# Substitutions in a minibinder against a cyanobacterial L,D-transpeptidase

The binder covers a surface made mostly of loops on an L,D-transpeptidase from Cyanophyceae, where tryptophans and other nonpolar side chains lie among histidines and charged groups. All structures and changes in binding described here come from prediction, and none has been measured.

Target sequence: MWGCLGSAILLLSIQPYSAAQTVAPESVTYQAATPSTTTLEPQIVVPELLPPDPVFPEAQEVRLVLKLGERRVYVYQDDELKTTYPVAIGRAGWETPTGSFEVLHMLQNPGWTNPLTGETMPPGPENPLGERWIAFWTDGNNYIGFHGTPNRESVGRAASHGCIRMYNEDVRELYEIVTPGTAVIVEP

Starting binder sequence: GRYRFFVLDDLDDVDSVSPDDALDYFTDLVRDDPDDLDDWDPEPPFPAYMKDVKKVGSTVVKADNGYEYDLDLFRFRNKDGKRNYVASVRRRQ

Structure prediction before any mutation:
């Protein structure tokens, strides 16, 4: 939940969080439909007892590239760069792990627990995680993720001992673009 | 109020600093220069990089600005195995 925190994050996610409204219930497993199957070799028709497949809007594959040297995250949709955001990252000795990861879980308006003292803070303007949390790395006990901040001056700096900070408005936008499973590539 | 955090890792010889000396150092900083807390980190250090974390001091600091602060001091080992300290500070309300 604290990806910078490591240990308490999941305990608060038990509550029915309004984020459930932003996560499609994947358990409803109706097949995506494709609009123009006119390709098709269509002799079509195999009369199945199912309804015809509906045509789906184009699905977009989202991929994030976090470039640590630039202190920016790049958002690609179907291999096209759509937007980029400045971030704060950890300094030398506190580096974000490089490699290929994926979004693990996400929270709107997270609560926060100080990992050192154990004291908790509700969602709100003083909460160090800001308005959104998007985890993409774990070592089994700790998480790293993108999150907001109450301290805007810190965004775009390399010199912190914390996680990956974004402006709250930017992480709100990112939160609407990504979903669990979205690729997150972290480069130097 | 908000938390502020400071990792004592920019001094030479941090590995030789005793817990009592580290606590005095942070107590003096918070008491004498409370406006500088705005420059401290707004987030805790990344927990995955703090090994063997142990609380080694705790005090309430009455600062020169008239406010009181909870100051908690923790010792840990960094990725290189060297001892370091982090202070967690929050203004009392």
């Amino acid at each position: 939940m604290w990806g910078c925190l490591g240990s308490a994050i999941l305990l608060l996610s038990i509550q029915p969080y309004s984020a459930a409204q932003t996560v499609a219930p994947e358990s409803v497993t109706y097949q995506a439909a494709t609009p123009s199957t006119t390709t098709l070799e269509p002799q079509i028709v195999v009369p199945e007892l199912l309804p015809p497949d509906p045509v789906f809007p184009e699905a977009q594959e989202v991929r994030l590239v976090l470039k640590l040297g630039e202190r920016r995250v790049y958002v690609y949709q179907d291999d096209e760069l759509k937007t980029t955001y400045p971030v704060a990252i950890g300094r030398a000795g506190w580096e974000t792990p490089t490699g290929s990861f994926e979004v693990l879980h996400m929270l709107q308006n997270p609560g926060w627990t100080n990992p050192l003292t154990g004291e908790t803070m509700p969602p709100g303007p003083e909460n160090p995680l800001g308005e959104r949390w998007i985890a993409f790395w774990t070592d089994g006990n700790n998480y790293i993720g993108f999150h907001g901040t109450p301290n805007r001056e810190s965004v775009g700096r390399a010199a912190s001992h914390g996680c990956i900070r974004m402006y709250n408005e930017d992480v709100r936008e990112l939160y609407e673009i990504v979903t669990p499973g979205t690729a997150v590539i972290v480069e130097p | 109020g908000r938390y502020r955090f400071f990792v004592l890792d920019d001094l030479d010889d941090v590995d030789s600093v005793s817990p009592d000396d580290a606590l005095d150092y942070f107590t003096d900083l918070v008491r004498d220069d409370p406006d500088d807390l705005d420059d401290w980190d707004p987030e805790p250090p990344f927990p995955a990089y703090m090994k063997d974390v142990k609380k080694v001091g705790s005090t309430v600091v009455k600062a020169d600005n008239g406010y009181e602060y909870d100051l908690d001091l923790f010792r840990f080992r960094n990725k290189d195995g060297k001892r370091n300290y982090v202070a967690s500070v929050r203004r009392r309300q």

Each round alters the incumbent, the best design so far. Substitutions always refer to the binder.

## 1. p.Tyr49Ile

Binder loop residue Tyr49 lies against target Trp94 and Glu95 and hydrogen-bonds to the Glu95 backbone. Isoleucine is predicted to weaken binding and is not kept. It retains only the Trp94 contact, probably because it lacks tyrosine's reach and hydroxyl.

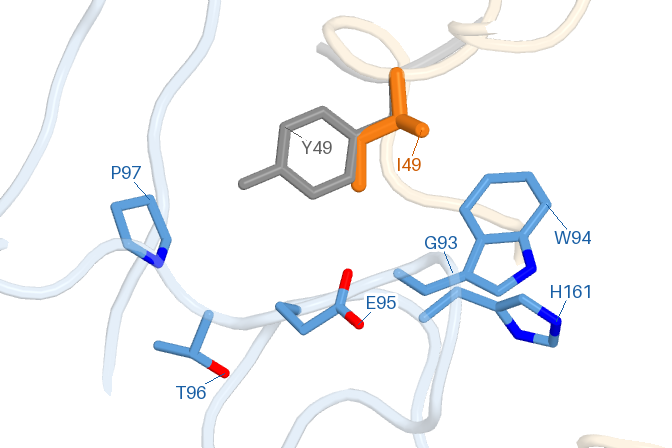
The p.Tyr49Ile site, with the old side chain in gray, the new one in orange, and target residues including Trp94 and Glu95 in blue. Only one of the repeated predictions is pictured each time, with dashes for its possible hydrogen bonds; the text goes by what most predictions agree on, which may be fewer bonds.

## 2. p.Asp9Asn and p.Asp41Ala

In the binder's loops, Asp9 grazes target Trp94 and His161, while Asp41 hydrogen-bonds to that histidine. The double substitution ranks far lower and is dropped. The variant cannot be placed reliably on the target. Losing the hydrogen bond or the negative charges may matter, but neither substitution can be singled out.

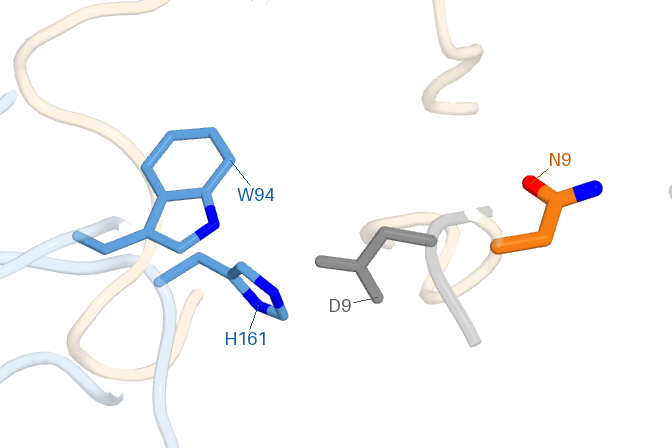
The p.Asp9Asn site near target Trp94 and His161, with the variant superimposed on the earlier design's pose.

## 3. p.Phe46Asn

Binder loop residue Phe46 contacts target Gly3, Cys4, Trp137, Tyr143 and Ile144, and shares a backbone hydrogen bond with target His161. The calculation favors asparagine, and this variant becomes the incumbent.

Asn46 keeps the backbone bond and adds a hydrogen bond to the backbone of target Tyr143, while binder Tyr49 gains contacts with target Ile144 and Gly162. These gains plausibly outweigh the lost aromatic packing.

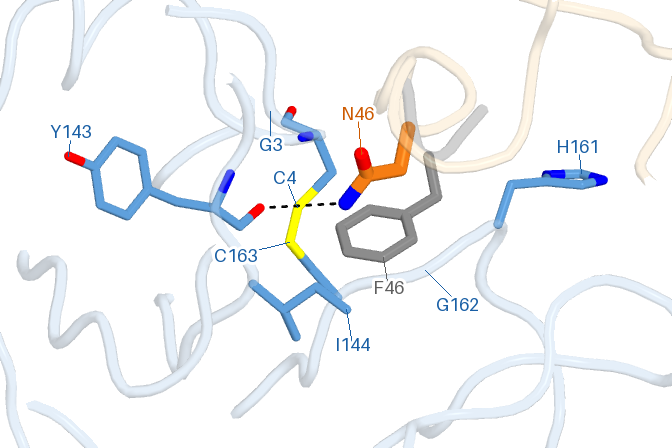
The p.Phe46Asn site with target Tyr143, Ile144 and His161.

## 4. p.Pro47Glu

Pro47, in the same binder loop, rests against target Trp2, Gly3 and Pro115. The glutamate variant is predicted to bind more weakly, so the incumbent stands. Glu47 hydrogen-bonds to the backbone of target Trp2 but loses the Gly3 contact. The new bond may not repay the loss of proline's rigidity.

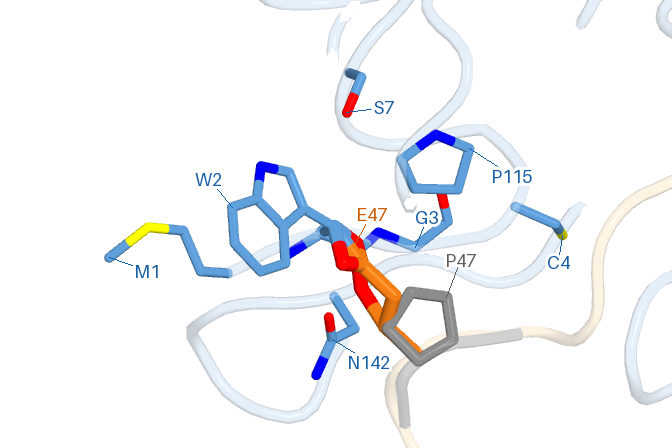
The p.Pro47Glu site with target Trp2, Gly3 and Pro115.

## 5. p.Pro44Tyr and p.Pro45His

Binder loop residue Pro44 touches target Trp112 and Pro115, and its neighbor Pro45 touches target Trp94 and His161. Replacing both is strongly disfavored by the calculation, and the prolines stay. No dependable bound arrangement emerges. Larger side chains on a freer backbone may disrupt the loop, although this round cannot apportion the effect.

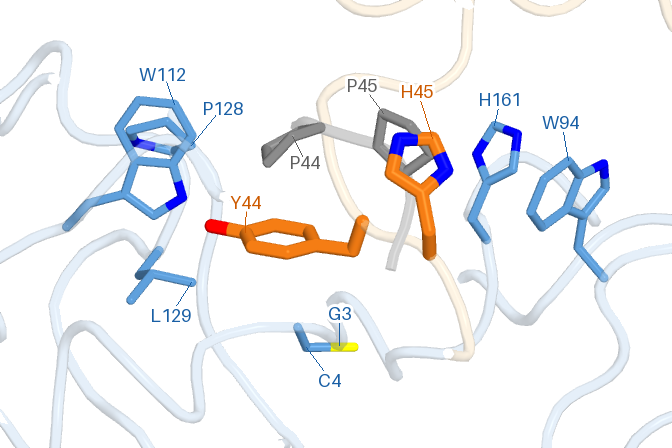
The p.Pro44Tyr and p.Pro45His sites with target Trp94, Trp112 and His161.

## 6. p.Arg4Tyr and p.Pro47Glu

Arg4, on the binder's first strand, has no stable target contact, whereas binder Pro47 meets target Trp2, Gly3 and Pro115. Together the substitutions are predicted to strengthen binding, and both are carried forward.

Glu47 makes the same contacts as in round 4, where it ranks lower alone, so the gain points to Tyr4. That residue also lacks a stable target contact and may act through the binder's own structure. Elsewhere, binder Asp10 gains a salt bridge to target Arg91.

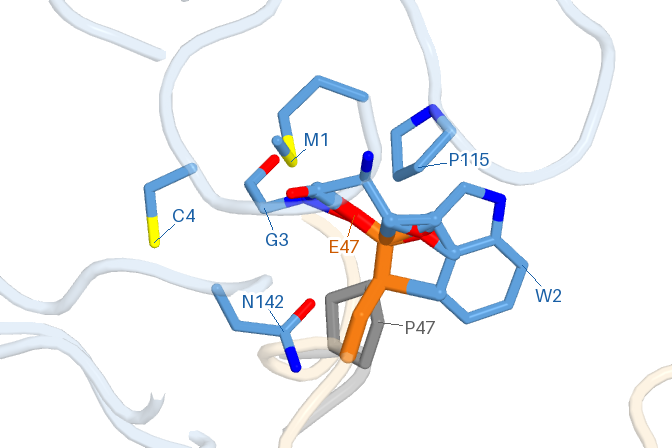
The p.Pro47Glu site in the double variant, with target Trp2, Gly3 and Pro115.

## 7. p.Phe76Tyr

Phe76, on the binder's third strand, sits against target Trp94. Tyrosine ranks lower and is set aside. The ring still meets Trp94, but binder Asp9 loses its hydrogen bond to that tryptophan, suggesting that the added hydroxyl disturbs the local arrangement.

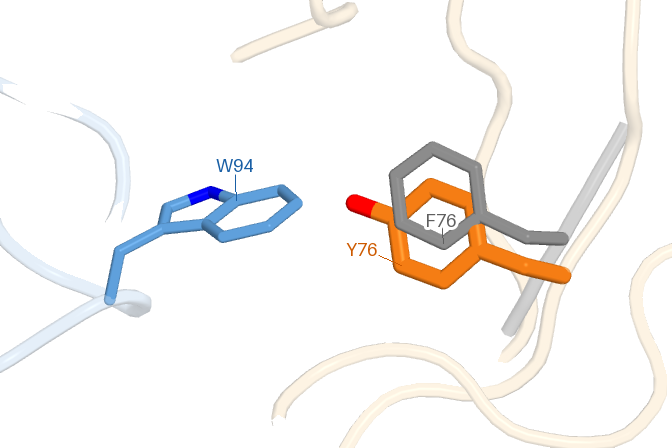
The p.Phe76Tyr site beside target Trp94.

## 8. p.Pro45Leu

Binder loop residue Pro45 contacts the rings of target Trp94 and His161. With leucine, the design is predicted to bind far worse, and proline is retained. Leu45 keeps both partners and also reaches target Leu5, so the cost probably lies in losing proline's compact shape or backbone constraint. This could also contribute to the result of round 5.

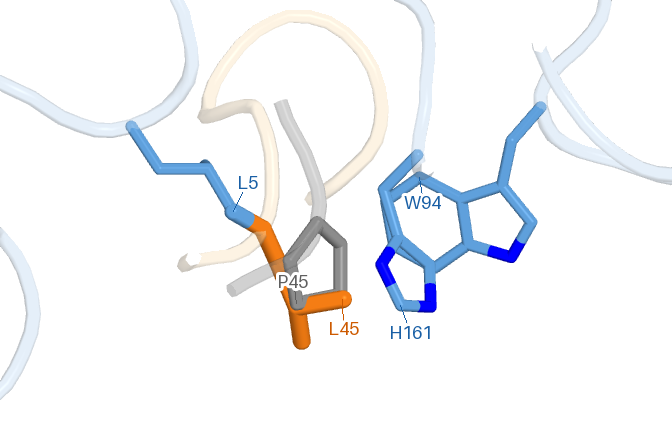
The p.Pro45Leu site with target Leu5, Trp94 and His161.

## 9. p.Arg90Glu

Arg90, on the binder's fourth strand, forms a salt bridge with target Glu119. Reversing its charge leaves predicted binding essentially unchanged, and the incumbent remains. Glu90 has no lasting target contact, but a new salt bridge between binder Arg91 and target Glu126 may compensate.

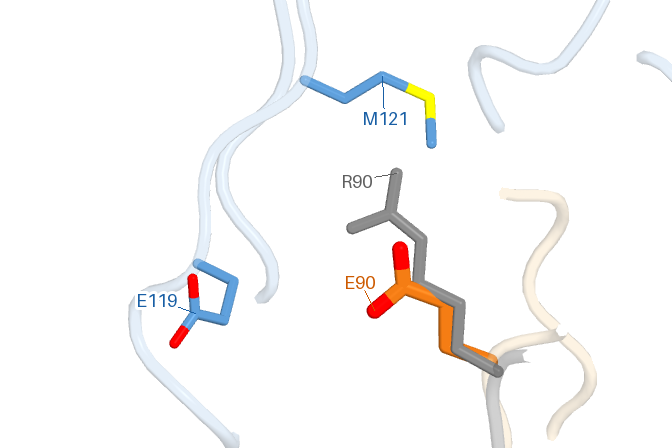
The p.Arg90Glu site with target Glu119 and Met121.

## 10. p.Glu47Ser

Binder loop residue Glu47 touches target Trp2 and Pro115 and hydrogen-bonds to the Trp2 backbone. Serine ranks about level and is not adopted. It gives up the Pro115 contact but hydrogen-bonds to target Asn142 and the backbones of Trp2 and Gly3, apparently an even exchange.

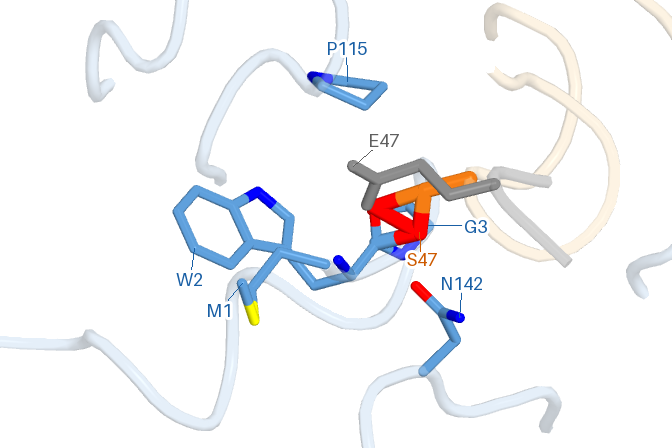
The p.Glu47Ser site with target Trp2, Gly3, Pro115 and Asn142.

## 11. p.Asn46Tyr

Binder loop residue Asn46 hydrogen-bonds to the backbones of target Tyr143 and His161. The calculation shows no clear preference for tyrosine, so asparagine stays. Tyr46 preserves the His161 bond and trades the other for packing against target Cys4, Trp137, Asn142 and Ile144. The site seems to accommodate a ring, so smaller size alone is unlikely to explain round 3.

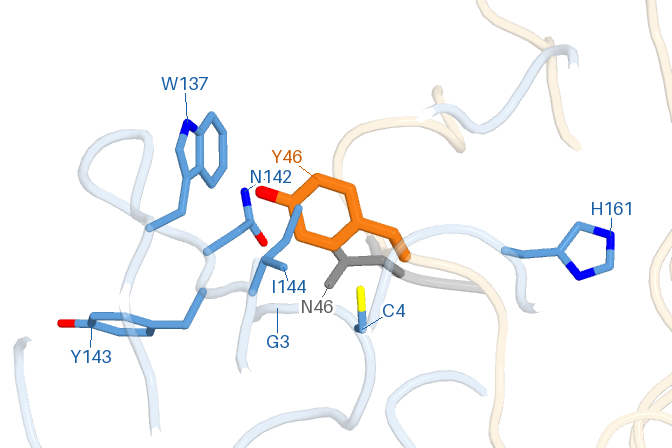
The p.Asn46Tyr site with target Trp137, Tyr143, Ile144 and His161.

## 12. p.Tyr3Arg

Tyr3, in the binder's N-terminal loop, lies on target Trp112, Asn114 and Met121 and hydrogen-bonds to target Glu119. Arginine is predicted to weaken binding greatly and is discarded. It forms a salt bridge with Glu119 but loses the packing, and binder Phe5 also parts from target Trp112 and Asn114. A charge pair appears to be a poor replacement for aromatic cover of this patch.

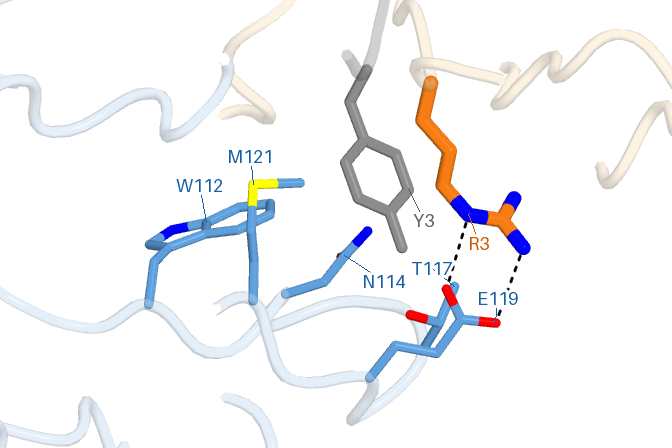
The p.Tyr3Arg site with target Trp112, Asn114, Glu119 and Met121.

## 13. p.Met50Val

Binder loop residue Met50 touches target Trp2 and Trp94. The valine variant is predicted to bind worse, leaving the incumbent in place. Only the Trp94 contact survives, perhaps because a short, branched side chain cannot span both tryptophans.

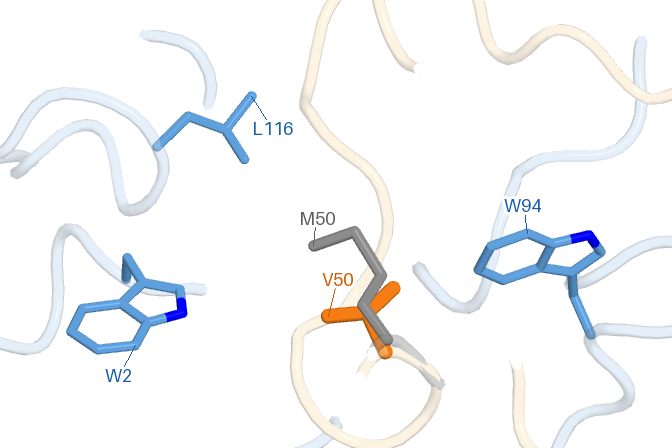
The p.Met50Val site with target Trp2, Trp94 and Leu116.

## 14. p.Ser88Gln

Ser88, on the binder's fourth strand, hydrogen-bonds to target Asn114. The glutamine variant is predicted to bind more tightly and becomes the incumbent.

Gln88 keeps the same partner. Binder Tyr3 and Phe5 lose contact with that asparagine, while binder Gly1 gains a backbone hydrogen bond to target Glu126, and binder Arg2 meets target Pro150 and Asn151. The longer side chain may let the binder settle differently while preserving its hydrogen bond.

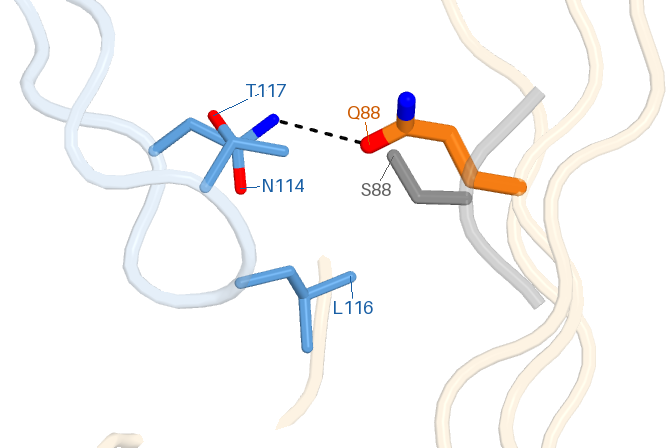
The p.Ser88Gln site with target Asn114, Leu116 and Thr117.

## 15. p.Asp39Asn

Asp39, in the binder's third helix, makes no persistent target contact. Asparagine ranks far lower and is not kept. It has no persistent contact either, although binder Gly1 and Asp38 lose backbone hydrogen bonds to target Glu126 and Asn151, respectively. The contacts do not readily explain so large an effect.

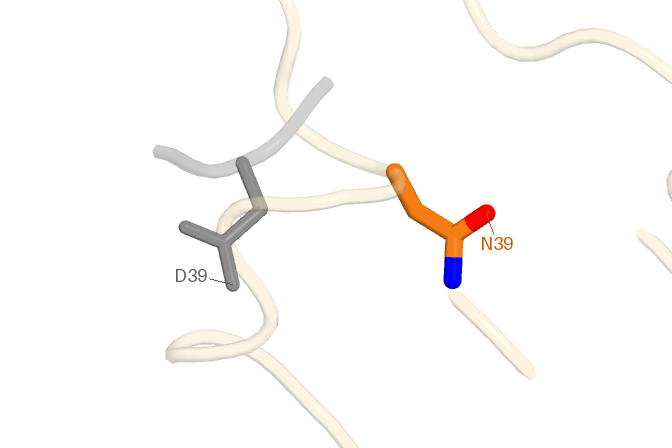
The p.Asp39Asn site, with the old binder superimposed on the new pose and no target residue near enough to draw.

## The resulting design

The best design is that of round 14, carrying p.Arg4Tyr, p.Phe46Asn, p.Pro47Glu and p.Ser88Gln. It is predicted to bind far better than the starting design, and its interface is modelled with confidence.

Final binder sequence: GRYYFFVLDDLDDVDSVSPDDALDYFTDLVRDDPDDLDDWDPEPPNEAYMKDVKKVGSTVVKADNGYEYDLDLFRFRNKDGKRNYVAQVRRRQ

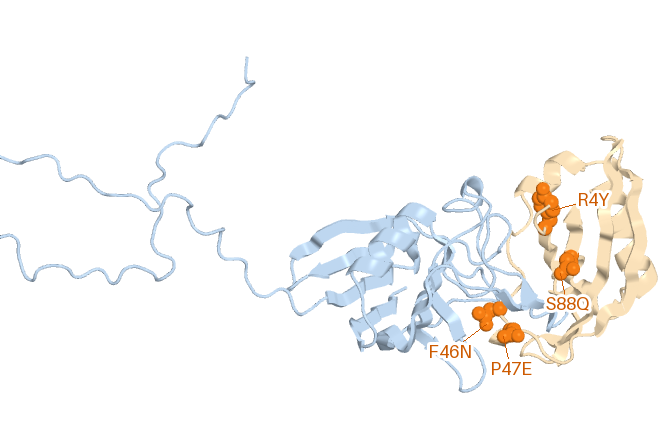
The final complex, with the target in pale blue, the binder in pale orange and side chains that differ from the start as orange spheres.

## What this target wants from a binder

The predictions favor a well-shaped binder loop, spanning positions 41 to 50, against target Trp94 and His161. Within that loop they prefer proline at 45, tyrosine at 49 and methionine at 50. Position 46 bonds through its backbone to target His161 and accepts asparagine or tyrosine, while glutamate and serine rank alike at 47.

Elsewhere on the binder, they favor aromatic Tyr3 over target Trp112 and Met121, phenylalanine at 76 beside target Trp94, and glutamine at 88 for target Asn114. Binder Tyr4 and Asp39 are preferred despite lacking stable contacts, whereas position 90 tolerates either charge.

The calculations argue against replacing binder Pro45, shortening the side chains at 49 or 50, trading aromatic packing at 3 for a salt bridge, and removing the negative charge at 39 or at 9 and 41 together.